Interviewer: The target is synaptotagmin, with this sequence: MIKADPYVKIHLMQNGKRLKKKKTTIKKNTLNPYYNESFSFEVPFEQIQKVQVVVTVLDYDKIGKNDAIGKVFVGYNSTGAELRHWSDMLANPRRPIAQWHTLQVEEEVDAMLAVKK

The starting antibody Fv, numbered sequentially along each chain, is: VH: DVQLQESGPSLVKPSQTLSLTCSVTGDSFIGGLYSWIRKFPGNRLEYMGYVTYFGQTNYNPSLKSRISITRDTSKNQYYLDLNSVTTEDTATYYCANLVMDYWGQGTLVTVSA VL: DIVLTQSPATLSVTPGNSVSLSCRASQSVRTDLHWYQQKSHESPRLLIKYASQRESGIPSRFSGSGSGTDFTLSINSVETEDFGMYFCQQDGSRPWTFGGGTKLEIK

The predicted pose of the binder on its target:
């Protein structure tokens, strides 16, 4: 039986630097976690199009690094649904906007973010 | 609602710079990222690149050495400059928002001696 | 570069009949595949986004399906106003690319 205790890390990033970190609670023994959690980031107006919001889903029961189940980011240099979500948010600053995102392999996402190992 | 309109010359000589303006009206805000797309004879479309409100750009690598997309936010205008044009750059040029659900009417630019 | 291959290149149809247009990507674009219509002397019009989501104001006879590499635009009961060019477009991988188009014409 496959077990996972998933949680979600959210980083606000700019120029390869992690500026802020938030994380969800850990849901035990589930492959279908539900989080109803909300986080806010304060970003200066002139920086809003230069930042990235990086979402990493992790399995807590793992020891060591690279326990990411998957990763995705919205914001600067994203593409597809991620960039469209960011663009819609910027065009509609007082409206909540929901979007499905498909998690990608961490190494591929880190290459797009230009994060050094 | 956003409205876009291309303007500029319809004829450009080879080796010159093709320069176009996109004028944007309507609900334009910080998230107004704007694109240039061109359609060649024979119905082939090419995405050229975009510019953000703060001037950040992303270009199609096939054009990177020749293309420049800029903006003047006080005039709500965005610009395309394509250097060193050839007859192969003859196309209808469109401006559009980033997600391409609003398009200008397009302007035919012919590159000919 | 991701190549989008549309087939058929031309599709002749009698109004009232249904058709399907194919778009095949050279590698996966997940669901980051969009469909545009362009009629003569008009600008492209977004029909379907994210493979299957109909854009606001688009008639319900248009629908999209697929993911990964194989995508289909379906038009149920074609109307005379539907004749024109149809393009798929991907933004899943840079550079963003369009397919070569399918011309829908009256039989």
């Amino acid at each position: 039986m496959i077990k996972a205790d998933p949680y979600v890390k959210i980083h606000l990033m700019q120029n390869g630097k992690r500026l802020k970190k938030k994380k969800t609670t850990i849901k035990k023994n589930t492959l279908n976690p539900y989080y109803n959690e909300s986080f806010s980031f304060e970003v200066p107006f002139e920086q809003i199009q230069k930042v990235q919001v990086v979402v990493t889903v992790l399995d807590y029961d793992k020891i060591g690094k690279n326990d990411a189940i998957g990763k995705v980011f919205v914001g600067y240099n994203s593409t597809g649904a991620e960039l469209r979500h960011w663009s819609d948010m910027l065009a509609n600053p007082r409206r909540p906007i929901a979007q499905w995102h498909t998690l990608q392999v961490e190494e591929e996402v880190d290459a797009m973010l230009a994060v050094k190992k | 609602d956003v409205q876009l309109q291309e303007s500029g010359p319809s004829l450009v000589k080879p080796s010159q710079t093709l320069s176009l303006t996109c004028s944007v009206t309507g609900d334009s805000f910080i998230g107004g990222l704007y694109s240039w797309i061109r359609k060649f004879p024979g119905n082939r479309l090419e995405y050229m690149g975009y510019v953000t409100y703060f001037g950040q750009t992303n270009y199609n690598p096939s054009l990177k050495s020749r293309i420049s997309i800029t903006r003047d936010t006080s005039k709500n205008q965005y610009y395309l400059d394509l250097n060193s044009v050839t007859t192969e750059d003859t196309a209808t040029y469109y401006c559009a928002n980033l997600v391409m659900d609003y398009w200008g009417q397009g302007t035919l630019v012919t590159v000919s001696a | 570069d991701i190549v989008l291959t549309q087939s058929p290149a031309t599709l002749s149809v009698t109004p009232g009949n249904s058709v399907s247009l194919s778009c095949r990507a050279s590698q996966s674009v997940r669901t980051d595949l969009h469909w545009y219509q362009q009629k003569s002397h008009e600008s492209p019009r977004l029909l379907i986004k994210y493979a299957s989501q109909r854009e606001s104001g688009i008639p319900s006879r248009f629908s999209g399906s697929g993911s990964g590499t194989d995508f289909t635009l379906s038009i149920n009961s074609v109307e005379t106003e539907d004749f024109g060019m149809y393009f798929c477009q991907q933004d899943g991988s840079r550079p963003w690319t369009f397919g070569g188009g399918t011309k829908l014409e009256i039989k």

Designer: All structures and outcomes here are computed predictions, with nothing measured in a lab.

Interviewer: What does light-chain p.Gly92Ser do?

Designer: It ties with the starting design, which remains the incumbent. Glycine in this CDR-L3 position only grazes target Thr79, and serine does the same despite its added hydroxyl.

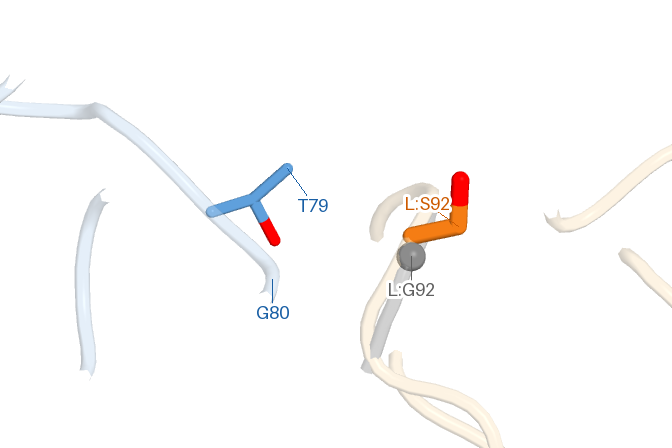
Light-chain p.Gly92Ser beside target Thr79 and Gly80, with the old residue gray, the new one orange and the target blue. Here and below, any dashes link polar atoms that lie close in one sampled model; a bond that most other predictions lack is treated as absent in the text.

Interviewer: What about heavy-chain p.Leu98Ile + light-chain p.Asp32Glu + light-chain p.Asp91Tyr?

Designer: That variant is far inferior by the score. In the incumbent, heavy-chain Leu98 rests on target Leu83, light-chain Asp32 hydrogen-bonds to the backbone of target Ala81, and light-chain Asp91 forms a salt bridge with target Arg84. The variant has no reliable pose. Losing the charge pair could matter, but no substitution is isolated.

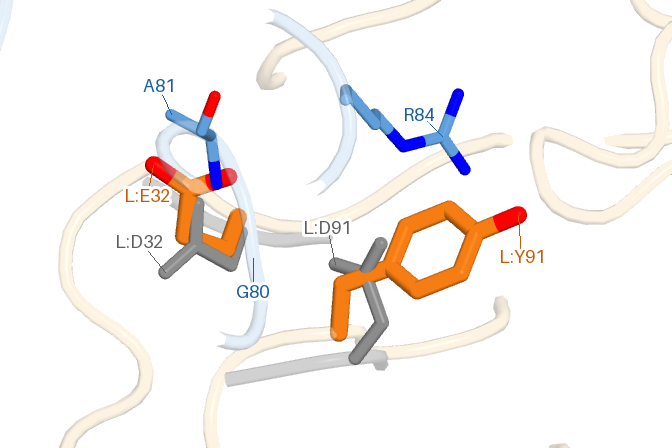
Light-chain p.Asp91Tyr + p.Asp32Glu overlaid on the incumbent's pose, near target Gly80, Ala81 and Arg84.

Interviewer: And heavy-chain p.Leu98Gln alone?

Designer: It is predicted to strengthen binding and becomes the incumbent. This CDR-H3 residue trades packing against target Leu83 for a hydrogen bond to target Asp88, which leucine's side chain cannot make. Heavy-chain Leu33 now covers target Leu83, and light-chain Arg30 reaches target Thr102 and Gln104. These gains may outweigh the CDR-H2 contacts lost at target Glu46 and Gln49.

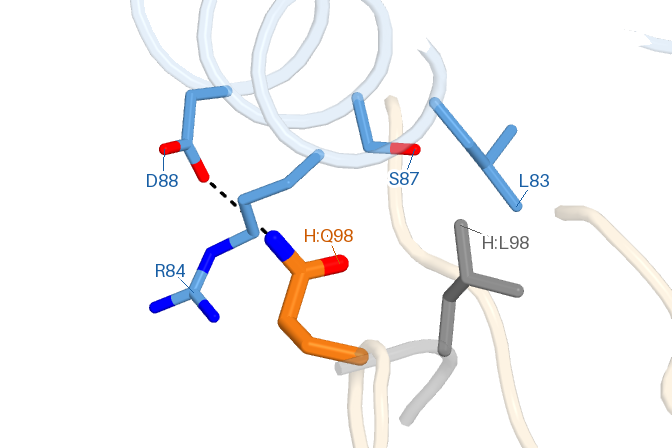
Heavy-chain p.Leu98Gln with target Leu83, Arg84, Ser87 and Asp88.

Interviewer: How does heavy-chain p.Gln56Ile fare?

Designer: The score is about level, so it is not kept. Isoleucine in CDR-H2 still lies against target Tyr76, but gives up glutamine's packing on target Gln49 and its hydrogen bond to that residue's backbone. Those contacts appear dispensable.

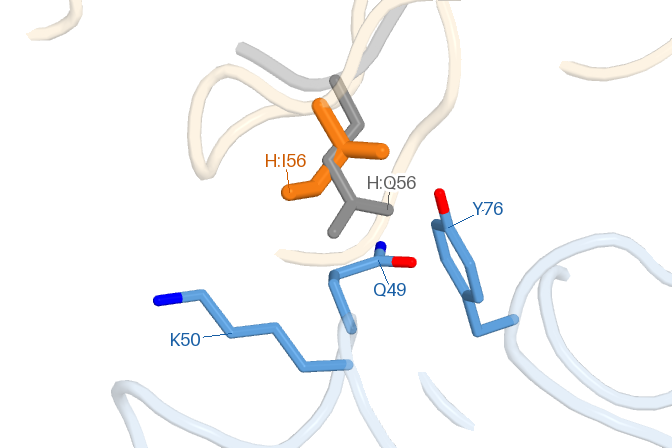
Heavy-chain p.Gln56Ile with target Gln49, Lys50 and Tyr76.

Interviewer: What happens with light-chain p.Tyr50Leu?

Designer: It is superior by the score and is carried forward. Both side chains pack against target Ala81 and Arg84, so the benefit may come from neighbours settling around a smaller CDR-L2 residue. Heavy-chain Val99 gains contact with target Leu83, while target Arg84 picks up packing from light-chain His34 and the salt bridge from light-chain Asp91 also seen at the start. Some hydrogen bonds disappear, including that between heavy-chain Gln98 and target Asp88.

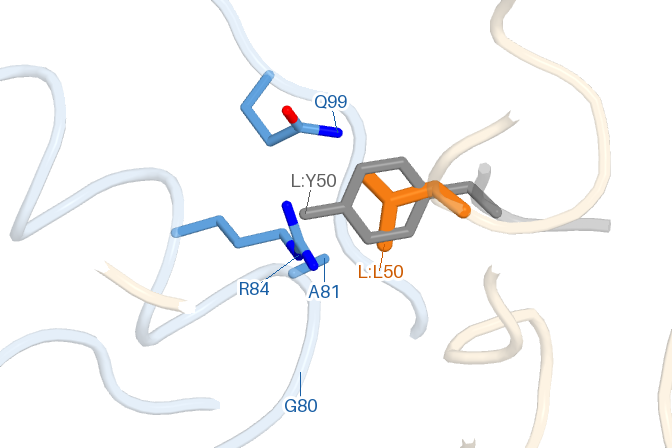
Light-chain p.Tyr50Leu with target Gly80, Ala81, Arg84 and Gln99.

Interviewer: What does heavy-chain p.Ile30Leu do?

Designer: Predicted binding hardly changes, and the incumbent stays. Either hydrophobic isomer sits against target Phe45 from CDR-H1. Contacts shift elsewhere, including a lost salt bridge between heavy-chain Asp101 and target Arg84, with little net effect.

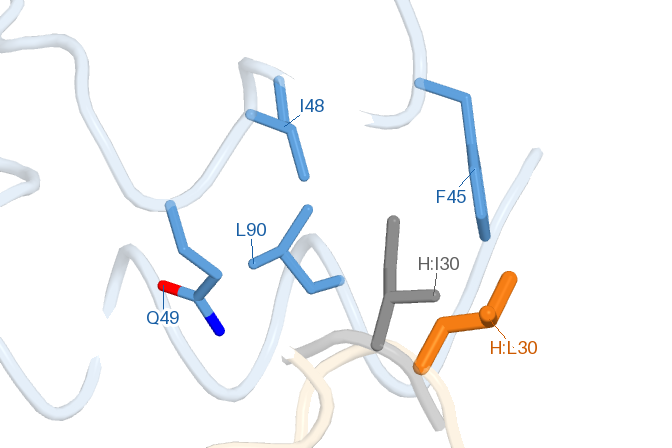
Heavy-chain p.Ile30Leu with target Phe45, Ile48, Gln49 and Leu90.

Interviewer: And heavy-chain p.Gly31Trp + heavy-chain p.Tyr50Ile + light-chain p.Asp32His?

Designer: Together they are predicted to weaken binding greatly. Beforehand, heavy-chain Gly31 skims target Gln49, Ser87 and Leu90, heavy-chain Tyr50 has no stable contact, and light-chain Asp32 engages target Gly80 and Ala81. No dependable pose emerges afterwards. Tryptophan might crowd the interface, or histidine might break the hydrogen bond to the target backbone, but both are guesses.

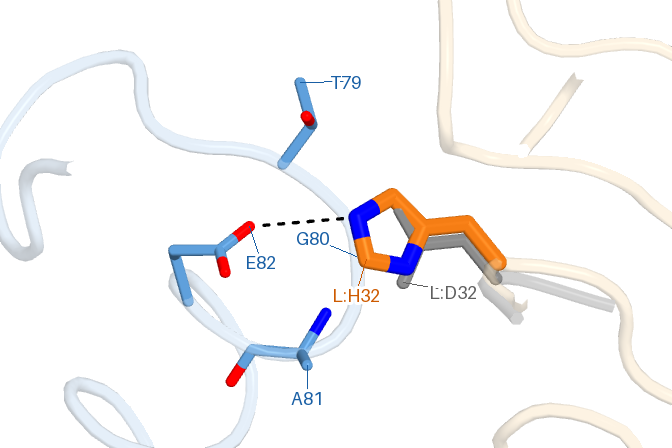
Light-chain p.Asp32His with target Thr79, Gly80, Ala81 and Glu82.

Interviewer: How about heavy-chain p.Gln56Ile + light-chain p.Gln53Glu + light-chain p.Gly92Ser?

Designer: The variant roughly matches the incumbent and is set aside. Heavy-chain Ile56 keeps contact with target Tyr76 and adds target Gln49. Light-chain position 53 only brushes target Gln99, whether charged or neutral. Light-chain position 92 hydrogen-bonds to target Thr79 through its own backbone, which glycine and serine both supply.

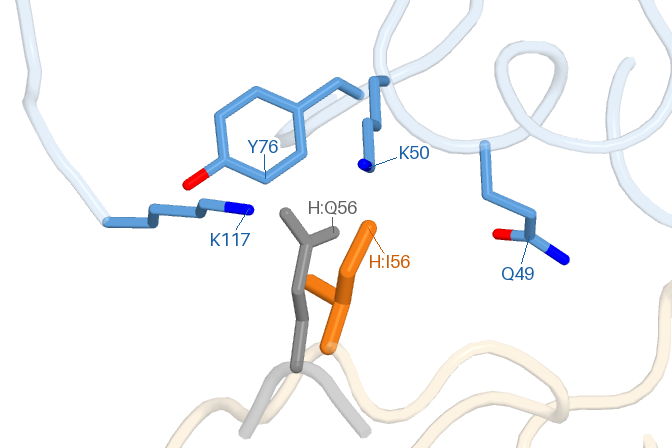
Heavy-chain p.Gln56Ile with target Gln49, Lys50, Tyr76 and Lys117.

Interviewer: What comes of heavy-chain p.Tyr50Ile + heavy-chain p.Phe54Ile + light-chain p.Asp91Ile?

Designer: By the score, it is greatly inferior. Heavy-chain Phe54 lies across target Phe45, Glu46 and Gln49, whereas isoleucine meets target Lys50 instead. Light-chain Ile91 preserves the backbone hydrogen bond with target Gly80 but cannot pair with target Arg84, which now has the like-charged light-chain Lys49 nearby. Heavy-chain position 50 makes no lasting contact either way. The lost aromatic packing and the lost salt bridge are both plausible causes.

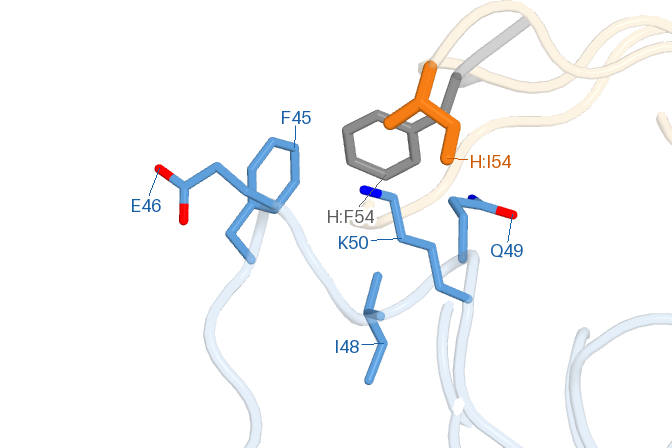
Heavy-chain p.Phe54Ile with target Phe45, Glu46, Gln49 and Lys50.

Interviewer: And light-chain p.Arg30Asp?

Designer: It is predicted to weaken binding, so arginine stays. This CDR-L1 arginine forms a salt bridge with target Glu82, hydrogen-bonds to the backbone of target Thr102, and packs against that residue and target Gln104. Aspartate makes only a hydrogen bond to target Gln104. Bringing a negative charge toward target Glu82 may be the problem.

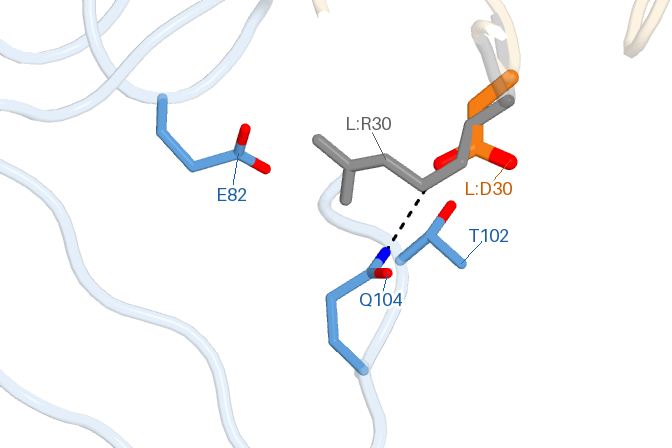
Light-chain p.Arg30Asp with target Glu82, Thr102 and Gln104.

Interviewer: What about heavy-chain p.Ile30Leu + p.Gln56Ile + p.Met100Arg?

Designer: This variant is superior by the score and becomes the incumbent. Heavy-chain Leu30 stays on target Phe45, and its backbone now hydrogen-bonds to target Gln49. Heavy-chain Ile56 packs against target Gln49 as well as Tyr76. Heavy-chain Arg100 just reaches target Asp88 and Ala91, where methionine had no consistent contact. Heavy-chain Gly31, Thr52 and Tyr53 also gain contacts, while heavy-chain Phe29 and Val99 lose some.

Arginine near an acidic residue is a tempting explanation, since the other substitutions were each neutral earlier. It is not tested alone, however, so the credit belongs to the combination.

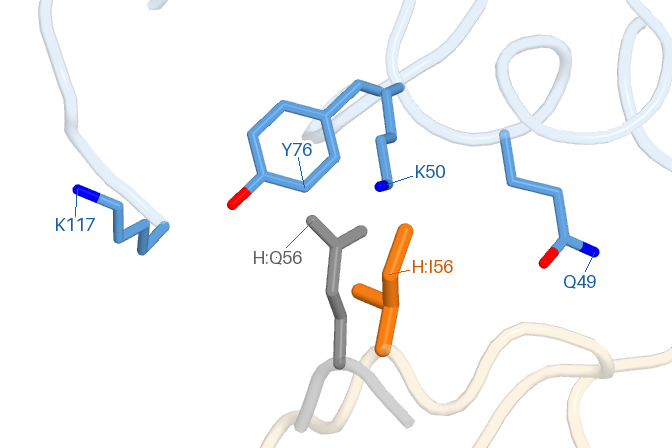
Heavy-chain p.Gln56Ile beside target Gln49, Lys50, Tyr76 and Lys117.

Interviewer: How does light-chain p.Arg30Leu fare?

Designer: It scores about the same and is not adopted. Leucine gives up the salt bridge with target Glu82 and the hydrogen bonds to target Thr102 and Gln104, merely grazing the latter pair. Arginine's contacts therefore seem expendable, which suggests that aspartate's earlier penalty comes from its charge, although the two variants have different backgrounds.

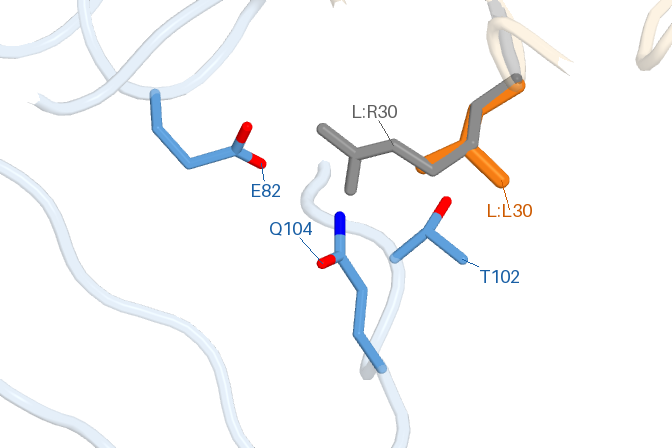
Light-chain p.Arg30Leu with target Glu82, Thr102 and Gln104.

Interviewer: And the reversion, heavy-chain p.Leu30Ile?

Designer: Predicted binding is essentially unchanged, so leucine remains. Isoleucine packs against target Leu90 instead of Phe45, and the backbone hydrogen bond to target Gln49 goes. The combined variant's advantage apparently does not depend on leucine here.

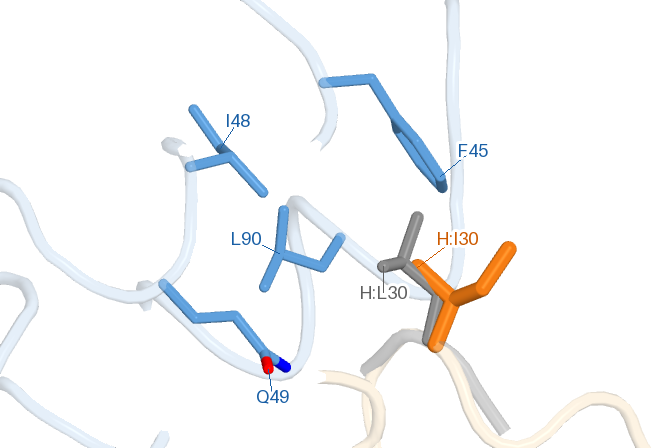
Heavy-chain p.Leu30Ile with target Phe45, Ile48, Gln49 and Leu90.

Interviewer: What happens with heavy-chain p.Val99Asp + light-chain p.Asp32Leu + light-chain p.Asp91Tyr?

Designer: Binding is predicted to weaken sharply. In the incumbent, heavy-chain Val99 packs against target Arg84 and Ser87, while the two light-chain aspartates engage target Gly80, Ala81 and Arg84. The variant cannot be placed with confidence, so its contacts offer no explanation. All the substitutions disturb the same patch, and their effects cannot be separated.

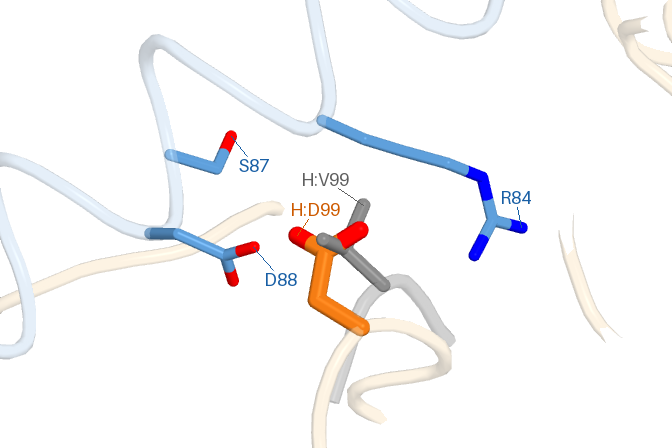
Heavy-chain p.Val99Asp overlaid on the incumbent's pose, near target Arg84, Ser87 and Asp88.

Interviewer: What does light-chain p.Asp91Lys do?

Designer: It is far inferior by the score. The salt bridge to target Arg84 and the backbone hydrogen bond with target Gly80 both vanish, leaving lysine in faint contact with target Thr79 and Gly80. Heavy-chain Val99 also comes off target Arg84, and heavy-chain Ile56 off target Tyr76. This variant isolates the position, and the likely cause is replacing the target arginine's acidic partner with another positive charge.

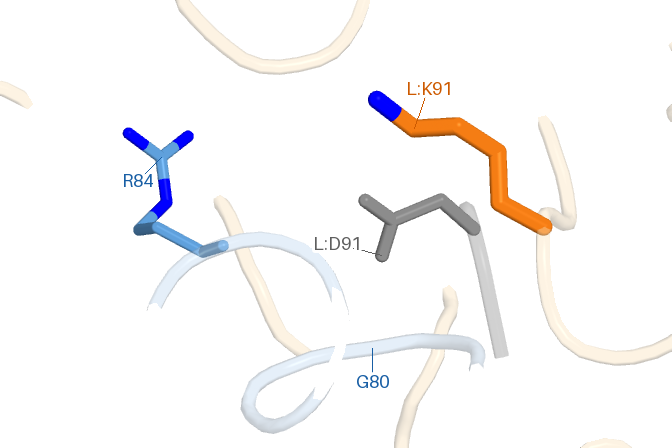
Light-chain p.Asp91Lys with target Gly80 and Arg84.

Interviewer: Which design is best overall?

Designer: It carries heavy-chain p.Ile30Leu + p.Gln56Ile + p.Leu98Gln + p.Met100Arg and light-chain p.Tyr50Leu. It is far superior to the start by the score, and its interface is predicted with confidence. Its sequence is: VH: DVQLQESGPSLVKPSQTLSLTCSVTGDSFLGGLYSWIRKFPGNRLEYMGYVTYFGITNYNPSLKSRISITRDTSKNQYYLDLNSVTTEDTATYYCANQVRDYWGQGTLVTVSA VL: DIVLTQSPATLSVTPGNSVSLSCRASQSVRTDLHWYQQKSHESPRLLIKLASQRESGIPSRFSGSGSGTDFTLSINSVETEDFGMYFCQQDGSRPWTFGGGTKLEIK

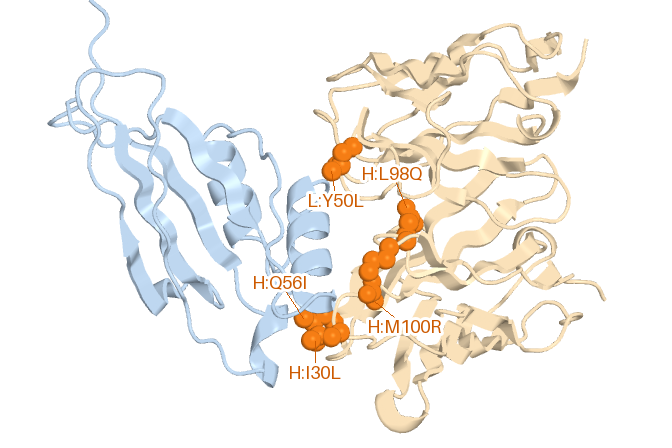
The whole final complex, with the target pale blue, the binder pale orange and side chains that differ from the start as orange spheres.

Interviewer: What does this target want from a binder?

Designer: Most clearly, the predictions favor aspartate at light-chain 91, facing target Arg84. Every variant replacing it scores far lower, though only lysine is tried alone. Light-chain Asp32, His34 and Arg94 supply hydrogen bonds nearby, while heavy-chain Leu33 and light-chain Trp96 cover target Leu83 and heavy-chain Val99 packs against target Arg84.

Around target Phe45 and Gln49, the favored design has aromatic residues at heavy-chain 53 and 54, with leucine or isoleucine serving equally at heavy-chain 30. Single substitutions support polar glutamine over leucine at heavy-chain 98, although its hydrogen bond does not persist, and leucine over tyrosine at light-chain 50. Heavy-chain 56 accepts glutamine or isoleucine, light-chain 92 glycine or serine, and light-chain 30 arginine or leucine.

The predictions argue against a positive charge at light-chain 91 and a negative one at light-chain 30. They also suggest caution in replacing light-chain Asp32 or heavy-chain Gly31, Tyr50, Phe54 and Val99, though that evidence comes only from combined substitutions.